# Designing an antibody Fv against UPF0235 protein SAMN02745221_00332

The target is UPF0235 protein SAMN02745221_00332 from Syntrophomonadaceae.

Target sequence (residues cited without a prefix): MVRITEVDGRIRLNVKVLPRSSRNGIAGEEGETLKVKLNAPPVDGEANKALTAFLADMLGVPKKDVVIVKGETARHKVVEIRGIDALTCRQIIGQKITG

Starting Fv (heavy chain H: and light chain L:, each numbered sequentially): VH: QVQLVQSGAEVKKPGSSVKVSCKASGGTSRIGTTSWVRQAPGQGLEWMGRISPSHGRTNYAQKFQGRVTITADESTSTAYMELSSLRSEDTAVYYCASYILINGVLIGGLHIWGQGTMVTVSS VL: DIQMTQSPSSLSASVGDRVTITCRASQGIRLWLAWYQQKPGKAPKLLIYDASTLETGVPSRFSGSGSGTDFTFTISSLQPEDIATYYCQQLVYLSLTFGGGTKVEIK

Co-folded model of the target and the binder:
Amino acid sequence: MVRITEVDGRIRLNVKVLPRSSRNGIAGEEGETLKVKLNAPPVDGEANKALTAFLADMLGVPKKDVVIVKGETARHKVVEIRGIDALTCRQIIGQKITG
Amino acid sequence: QVQLVQSGAEVKKPGSSVKVSCKASGGTSRIGTTSWVRQAPGQGLEWMGRISPSHGRTNYAQKFQGRVTITADESTSTAYMELSSLRSEDTAVYYCASYILINGVLIGGLHIWGQGTMVTVSS
Amino acid sequence: DIQMTQSPSSLSASVGDRVTITCRASQGIRLWLAWYQQKPGKAPKLLIYDASTLETGVPSRFSGSGSGTDFTFTISSLQPEDIATYYCQQLVYLSLTFGGGTKVEIK
């Protein structure tokens, strides 16, 4: 199951980015990591912008409240999110994975 | 640690409203995401809704949408549940409950419960 | 709201018997199900979370299993102190729906 941690009103989750997909979406889980497919150009800044925008829209938080805190140039990233609690985040992600 | 202490029993007339409080105390914890669950005499548990105090997000069960309002006051570490337009069928024990984080990780259940508040609706 | 169907609604068993309670979700909930014990006049107590993980301090005679839509709660050897009503709860959807409960009594 995707591991969601919460400290001081901020949550963190591990994300694996699957680039060059036909559309943005949740692509399931791999261990405790959320898989996210992105339809983004093969330019590093654009893929990160697409990821944070996608997660912000999915979770209903402002784009500025979604930040990549680790792995900015890697497929495996740690994303920090404000404006949502761990339970609500888990529920939204879980519904996307289950269908 | 953390304990949830609720306000005392209430007797209400039909058509009125009730507001139940739930105070987090002990440890260093502020009031976290808090659910409200009721249980009519001899009946099962019924989830009513929740609030995330740090963000102000609420979610209500469809049955209670429009009659329930859940609020929180972070300065007093207290959550509130207000149920309006009371009927005799609203006679129940009302619980607050919250999940916990172990090493920052969400535990997938309501670990901490208040003692319950009996609300009796009668003429 | 998702429906949680719990069976049986009540049962009687002897001390030492194996007790089995089932919970079925109307939609897939993966492993995100909890089991609670409630004794008369008391708040519910969390026994099991994530379908099968025992809460700290819960005796090992309690266990849970299942995934998706079908879940089972088992007391391997019923004890007198296990007289209570047991509830399942899903935590996937916004409404944290409980099952209808199973009242467990000693014969």

Every structure and every change in binding described here comes from computation rather than experiment.

## Design 1

What does L:p.Trp32Met, in CDR-L1, do to predicted binding?

It makes little difference, so the starting Fv remains the current lead. L:Trp32 lies against Met1, Arg90 and Gly94, while methionine keeps Met1 and Arg90. A flexible hydrophobic chain apparently covers enough of this patch to replace the ring.

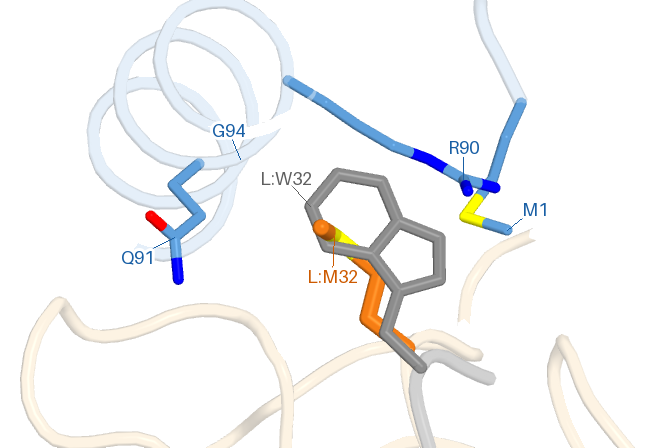
L:p.Trp32Met near Met1, Arg90, Gln91 and Gly94, with the old side chain gray, the new one orange and target residues blue. Throughout, dashed lines are the polar contacts of just the one model drawn; the text follows the consensus of the predictions, so the two can differ.

## Design 2

How does L:p.Leu31Lys fare one position earlier in the loop?

It ties with the current lead in silico and is set aside. Leucine touches the target's N-terminal Met1, whereas lysine finds no lasting partner, suggesting that this contact contributes little.

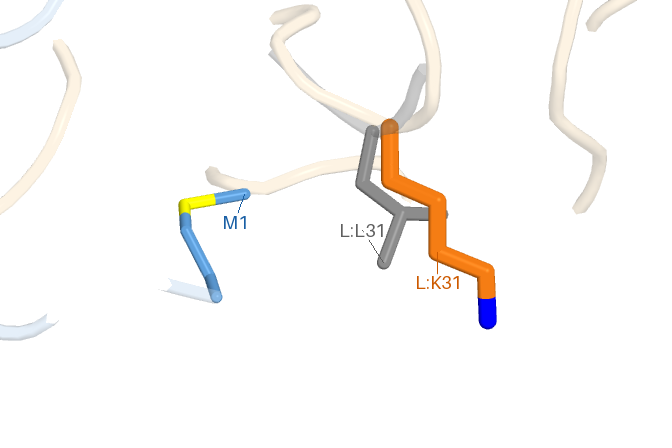
L:p.Leu31Lys beside Met1.

## Design 3

What follows from L:p.Val92Leu in CDR-L3?

The design outperforms in silico and becomes the current lead. Both residues hydrogen-bond to Gln95 through their backbone, but the longer leucine also rests against Gly94 and Gln95 in the target helix. That closer fit may contribute, although the contacts alone do not establish the cause.

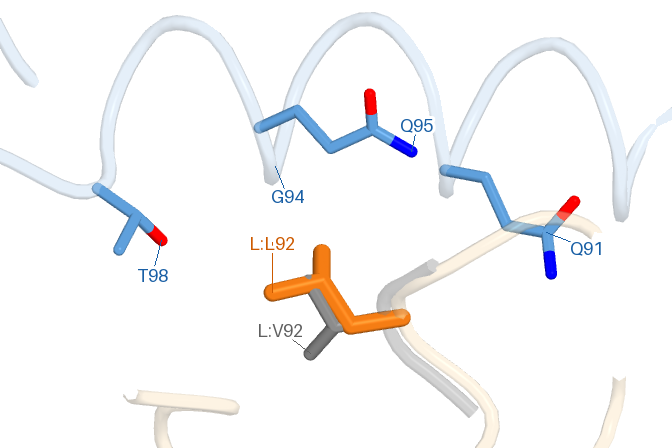
L:p.Val92Leu with Gln91, Gly94, Gln95 and Thr98.

## Design 4

What happens when L:p.Arg30Met removes a charge from CDR-L1?

Predicted binding holds level, and the current lead stays. Arginine forms a salt bridge with Glu29 and touches Ile97. Methionine gives up the bridge and lies along Gly94, Ile97 and Thr98, so the charge pair seems dispensable.

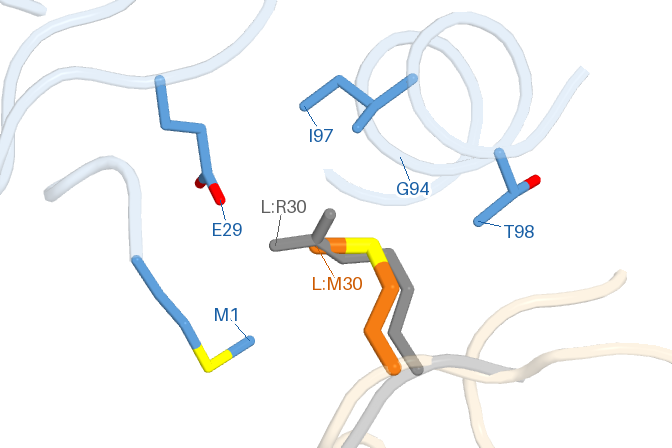
L:p.Arg30Met among Glu29, Gly94, Ile97 and Thr98.

## Design 5

How does H:p.Ser52Arg, in CDR-H2, compare with the current lead?

The two are computed to bind about equally, so serine stays. H:Ser52 hydrogen-bonds to Asp85. Arginine still touches Asp85 but hydrogen-bonds to Thr88 instead, while H:Arg50 loses its contact with Leu87. This looks like an even exchange, and no salt bridge appears despite the nearby acid.

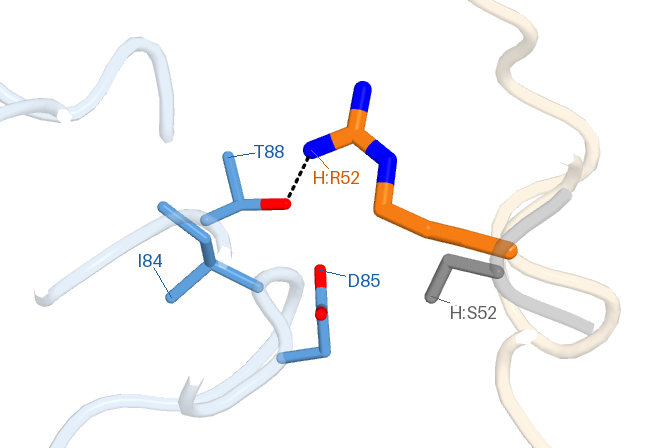
H:p.Ser52Arg near Ile84, Asp85 and Thr88.

## Design 6

Does an aromatic ring in CDR-L1, from L:p.Leu31Tyr, alter the prediction?

Not appreciably, and the edit is dropped. Tyrosine meets Met1 just as leucine does. With lysine also tolerated, this position appears largely indifferent to side-chain chemistry.

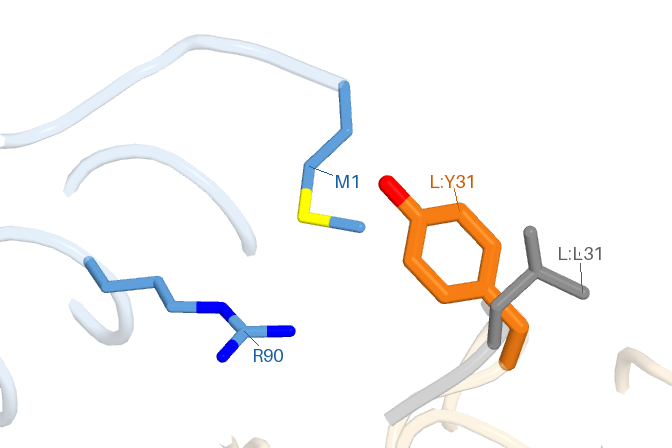
L:p.Leu31Tyr with Met1 and Arg90.

## Design 7

What is the effect of removing a CDR-L3 side chain with L:p.Leu91Gly?

The edit is neutral in silico, leaving the current lead in place. L:Leu91 hydrogen-bonds to Gln91 through its backbone, and glycine does the same, which probably explains why the side chain can go.

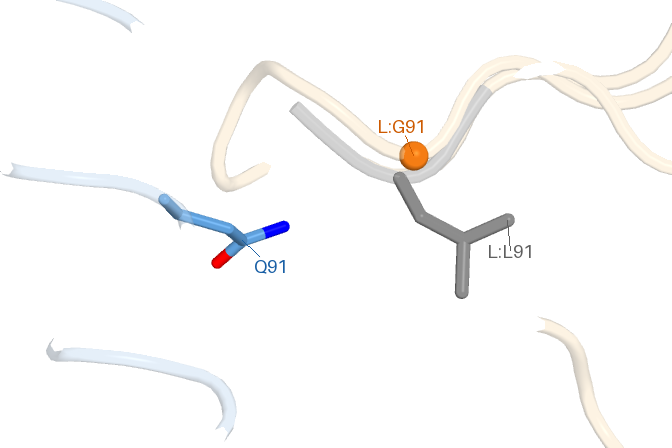
L:p.Leu91Gly next to the target's Gln91.

## Design 8

Where does L:p.Leu94Phe, also in CDR-L3, leave the design?

It is predicted to bind more tightly and takes over as the current lead. Leucine only grazes Gln91 and Gln95, whereas phenylalanine settles against Gln91 and Ile92. The broad ring plausibly covers nonpolar helix surface that leucine misses. Elsewhere, H:Arg57 gains a hydrogen bond to the Leu59 backbone.

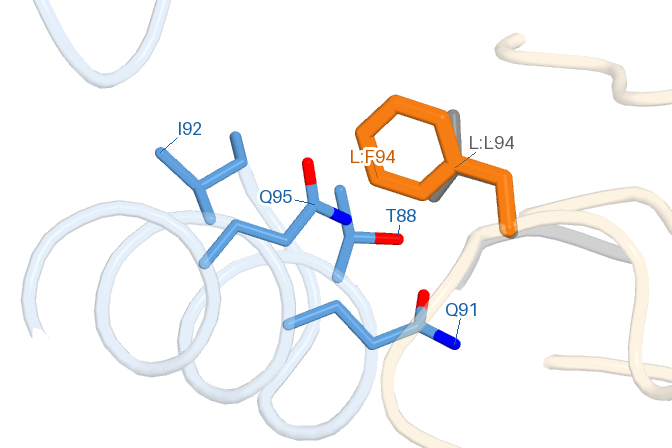
L:p.Leu94Phe with Thr88, Gln91, Ile92 and Gln95.

## Design 9

What comes of adding a side chain to CDR-H1 with H:p.Gly32Ser?

No real change is predicted, so glycine is kept. Glycine has no consistent partner, and serine merely brushes Glu6, Asp85, Ala86 and Leu87. The H:Ser52–Asp85 and H:Arg57–Leu59 hydrogen bonds disappear, as does the H:Leu106–Arg90 contact. The contacts do not explain why these losses carry no evident cost.

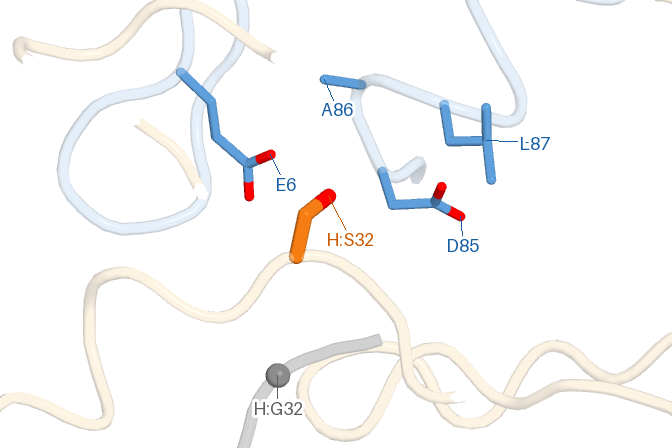
H:p.Gly32Ser near Glu6, Asp85, Ala86 and Leu87, with the old binder superimposed on the new pose.

## Design 10

How does the short, polar replacement L:p.Arg30Asn perform in CDR-L1?

It matches the current lead in silico without displacing it. The Glu29 salt bridge gives way to faint contact with Glu29 and Thr98, and H:Arg57 lets go of Leu59. Like methionine, asparagine suggests that the bridge is worth little, perhaps because water competes for both charges.

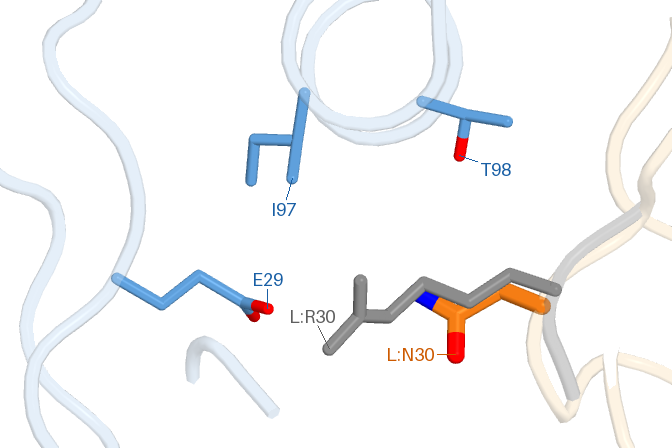
L:p.Arg30Asn near Glu29, Ile97 and Thr98.

## Design 11

What does H:p.His55Asn do in CDR-H2?

Modelled binding hardly moves, and histidine remains. It lies along the Gly83–Asp85 loop and hydrogen-bonds to the backbone of Gly83 and Ile84. Asparagine holds only Gly83, and H:Arg50 loses its hydrogen bond to Thr88. A smaller polar group that still reaches Gly83 may be sufficient.

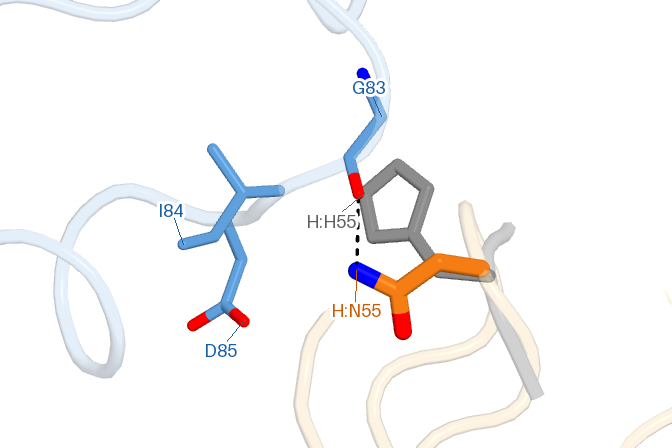
H:p.His55Asn beside Gly83, Ile84 and Asp85.

## Design 12

What happens when L:p.Leu92Ser revisits an edited CDR-L3 position?

The design runs level with the current lead in silico, so leucine stays. Serine only skims Gln91 and Gln95, lacking leucine's fit against Gly94 and Gln95 and its backbone hydrogen bond. Meanwhile, H:Ile107 gains contact with Ala86 and Arg90, including a backbone hydrogen bond to Arg90, while the H:Gly104–Glu6, H:Leu106–Leu87 and H:Arg57–Leu59 interactions lapse.

This rearrangement may compensate, but side-chain size alone cannot explain why leucine beats valine yet ties with serine.

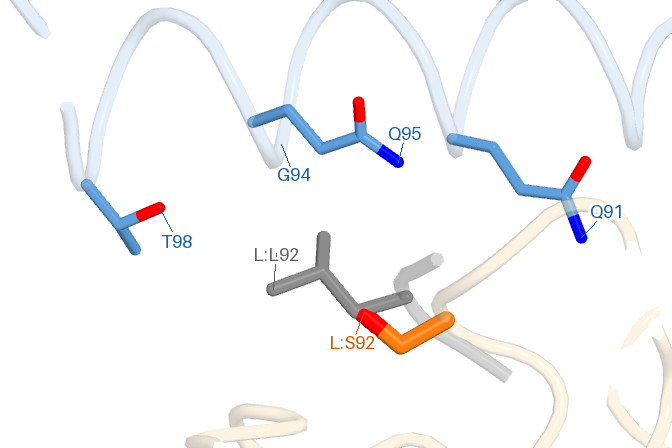
L:p.Leu92Ser with Gln91, Gly94, Gln95 and Thr98.

## Design 13

Does H:p.Ile107Gln, in CDR-H3, shift predicted binding?

It has no clear effect and is not carried forward. Isoleucine only just reaches Arg90, and glutamine engages nothing consistently. The neighboring H:Leu106 also loses Leu87. In the current lead, H:Ile107 seems peripheral to the interface.

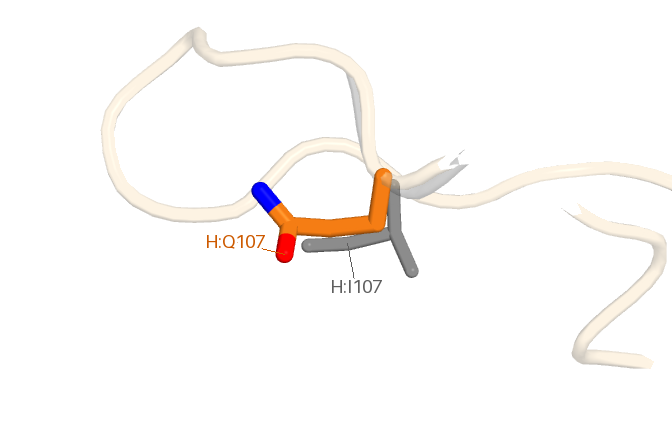
H:p.Ile107Gln, with no target residue near enough to show.

## Design 14

What results from trimming CDR-H3 with H:p.Val105Ala?

Expected binding is much the same, and valine is retained. Valine sits loosely by Arg3, Ile4 and Thr5, whereas alanine nestles against Arg3. New hydrogen bonds join the H:Asn103 backbone to Arg3 and the H:Leu106 backbone to that of Ile4, while H:Arg57 releases Leu59. The smaller residue may let the loop approach the target strand, but without net benefit.

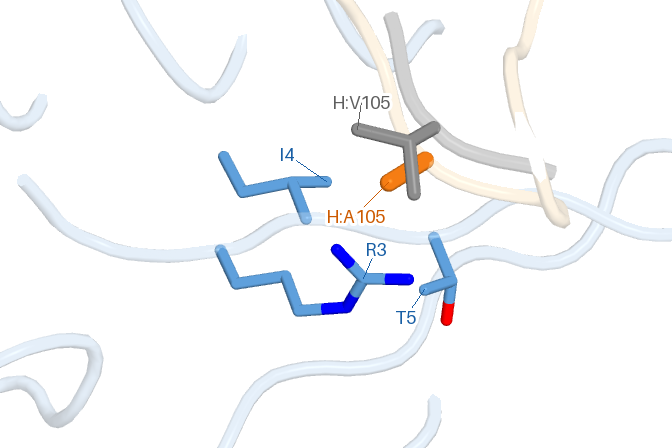
H:p.Val105Ala alongside Arg3, Ile4 and Thr5.

## Design 15

How does shortening a CDR-L3 side chain with L:p.Leu96Val turn out?

The edit is expected neither to help nor to hurt, so the current lead stands. Leucine lightly touches Leu87 and Gln91, and valine only Gln91, suggesting a minor role for either. The H:Ser52–Asp85, H:Arg57–Leu59 and H:Leu106–Arg90 interactions also vanish without evident penalty.

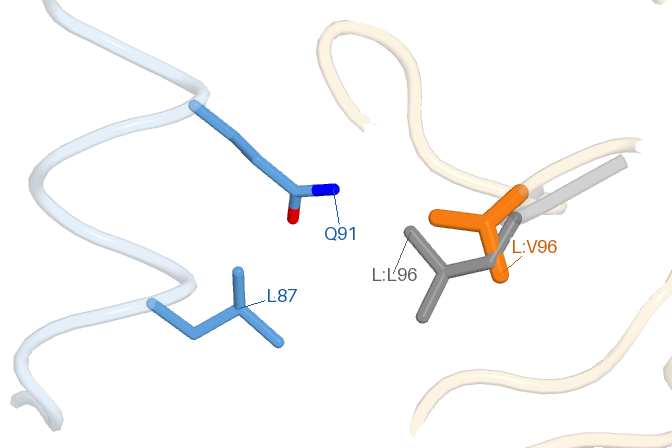
L:p.Leu96Val near Leu87 and Gln91.

## Design 16

What does H:p.Leu106Tyr do in CDR-H3?

This edit is expected to help, and the design becomes the current lead. Tyrosine keeps leucine's contacts with Ala86, Leu87 and Arg90 and adds a backbone-to-backbone hydrogen bond with Ile4. H:Tyr99 also gains a hydrogen bond to Glu6, and H:Val105 settles against Arg3.

The ring may seat the loop better between helix and strand. The Ile4 bond is unlikely to be the whole explanation, since it also appears in the neutral design 14.

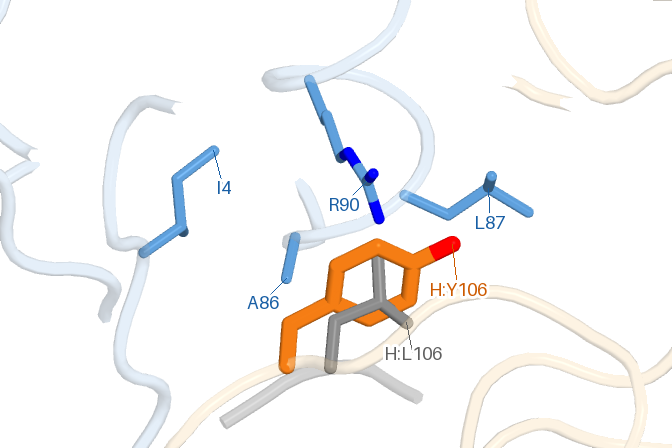
H:p.Leu106Tyr among Ile4, Ala86, Leu87 and Arg90.

## Design 17

What is the effect of removing a CDR-H3 hydroxyl with H:p.Tyr99Phe?

The design underperforms in silico, so tyrosine stays. Phenylalanine preserves the contact with Leu87 but cannot hydrogen-bond to Glu6, and H:Thr33 shifts from Asp85 to Leu87. Because the side chains differ only by the hydroxyl, its bond to Glu6 is the likeliest thing missed.

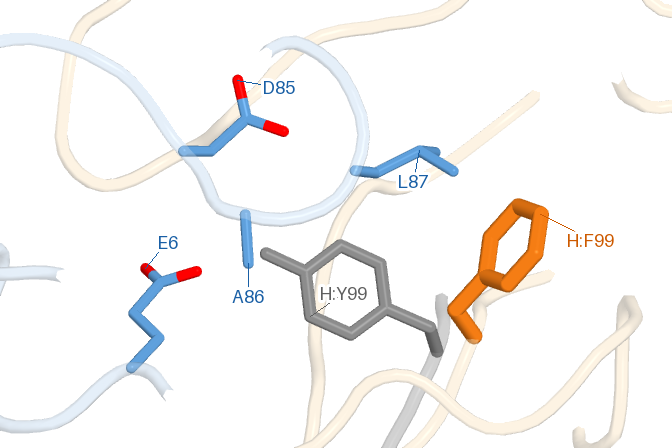
H:p.Tyr99Phe with Glu6, Asp85, Ala86 and Leu87.

## The resulting Fv

The best overall is design 16, carrying L:p.Val92Leu + L:p.Leu94Phe + H:p.Leu106Tyr. It outperforms the starting Fv in silico by a large margin, and its interface is predicted with confidence.

Final sequence: VH: QVQLVQSGAEVKKPGSSVKVSCKASGGTSRIGTTSWVRQAPGQGLEWMGRISPSHGRTNYAQKFQGRVTITADESTSTAYMELSSLRSEDTAVYYCASYILINGVYIGGLHIWGQGTMVTVSS VL: DIQMTQSPSSLSASVGDRVTITCRASQGIRLWLAWYQQKPGKAPKLLIYDASTLETGVPSRFSGSGSGTDFTFTISSLQPEDIATYYCQQLLYFSLTFGGGTKVEIK

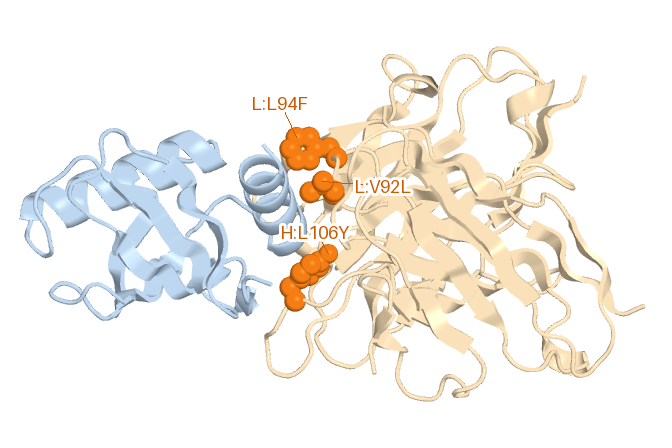
The whole final complex, with the target pale blue, the binder pale orange and side chains that differ from the start as orange spheres.

## What the predictions favor

The modelled interface centers on the target helix from Ala86 to Gln95, flanked by the Gly83–Asp85 loop and the strand around Ile4 and Glu6. The predictions favor aromatic rings against this helix: tyrosine at H:106 over Ala86, Leu87 and Arg90, and phenylalanine at L:94 over Gln91 and Ile92. At L:92, leucine is preferred to valine, though serine does about as well in a rearranged interface. H:99 calls for tyrosine, whose ring meets Leu87 while its hydroxyl reaches Glu6.

Backbone hydrogen bonds run from H:Gly104 and H:Tyr106 to the strand, and from L:Leu91, L:Leu92 and L:Tyr93 to Gln91 and Gln95. H:Arg50 hydrogen-bonds to Thr88 and Gln91, and L:Asp50 pairs with Arg90, but neither is edited, so their importance is untested.

The replacements tried at L:30, L:31, L:32, L:91, L:96, H:32, H:52, H:55, H:105 and H:107 are tolerated individually but bring no predicted gain. The predictions argue against removing the H:Tyr99 hydroxyl, and against assuming that a salt bridge or an added hydrogen bond will by itself tighten binding.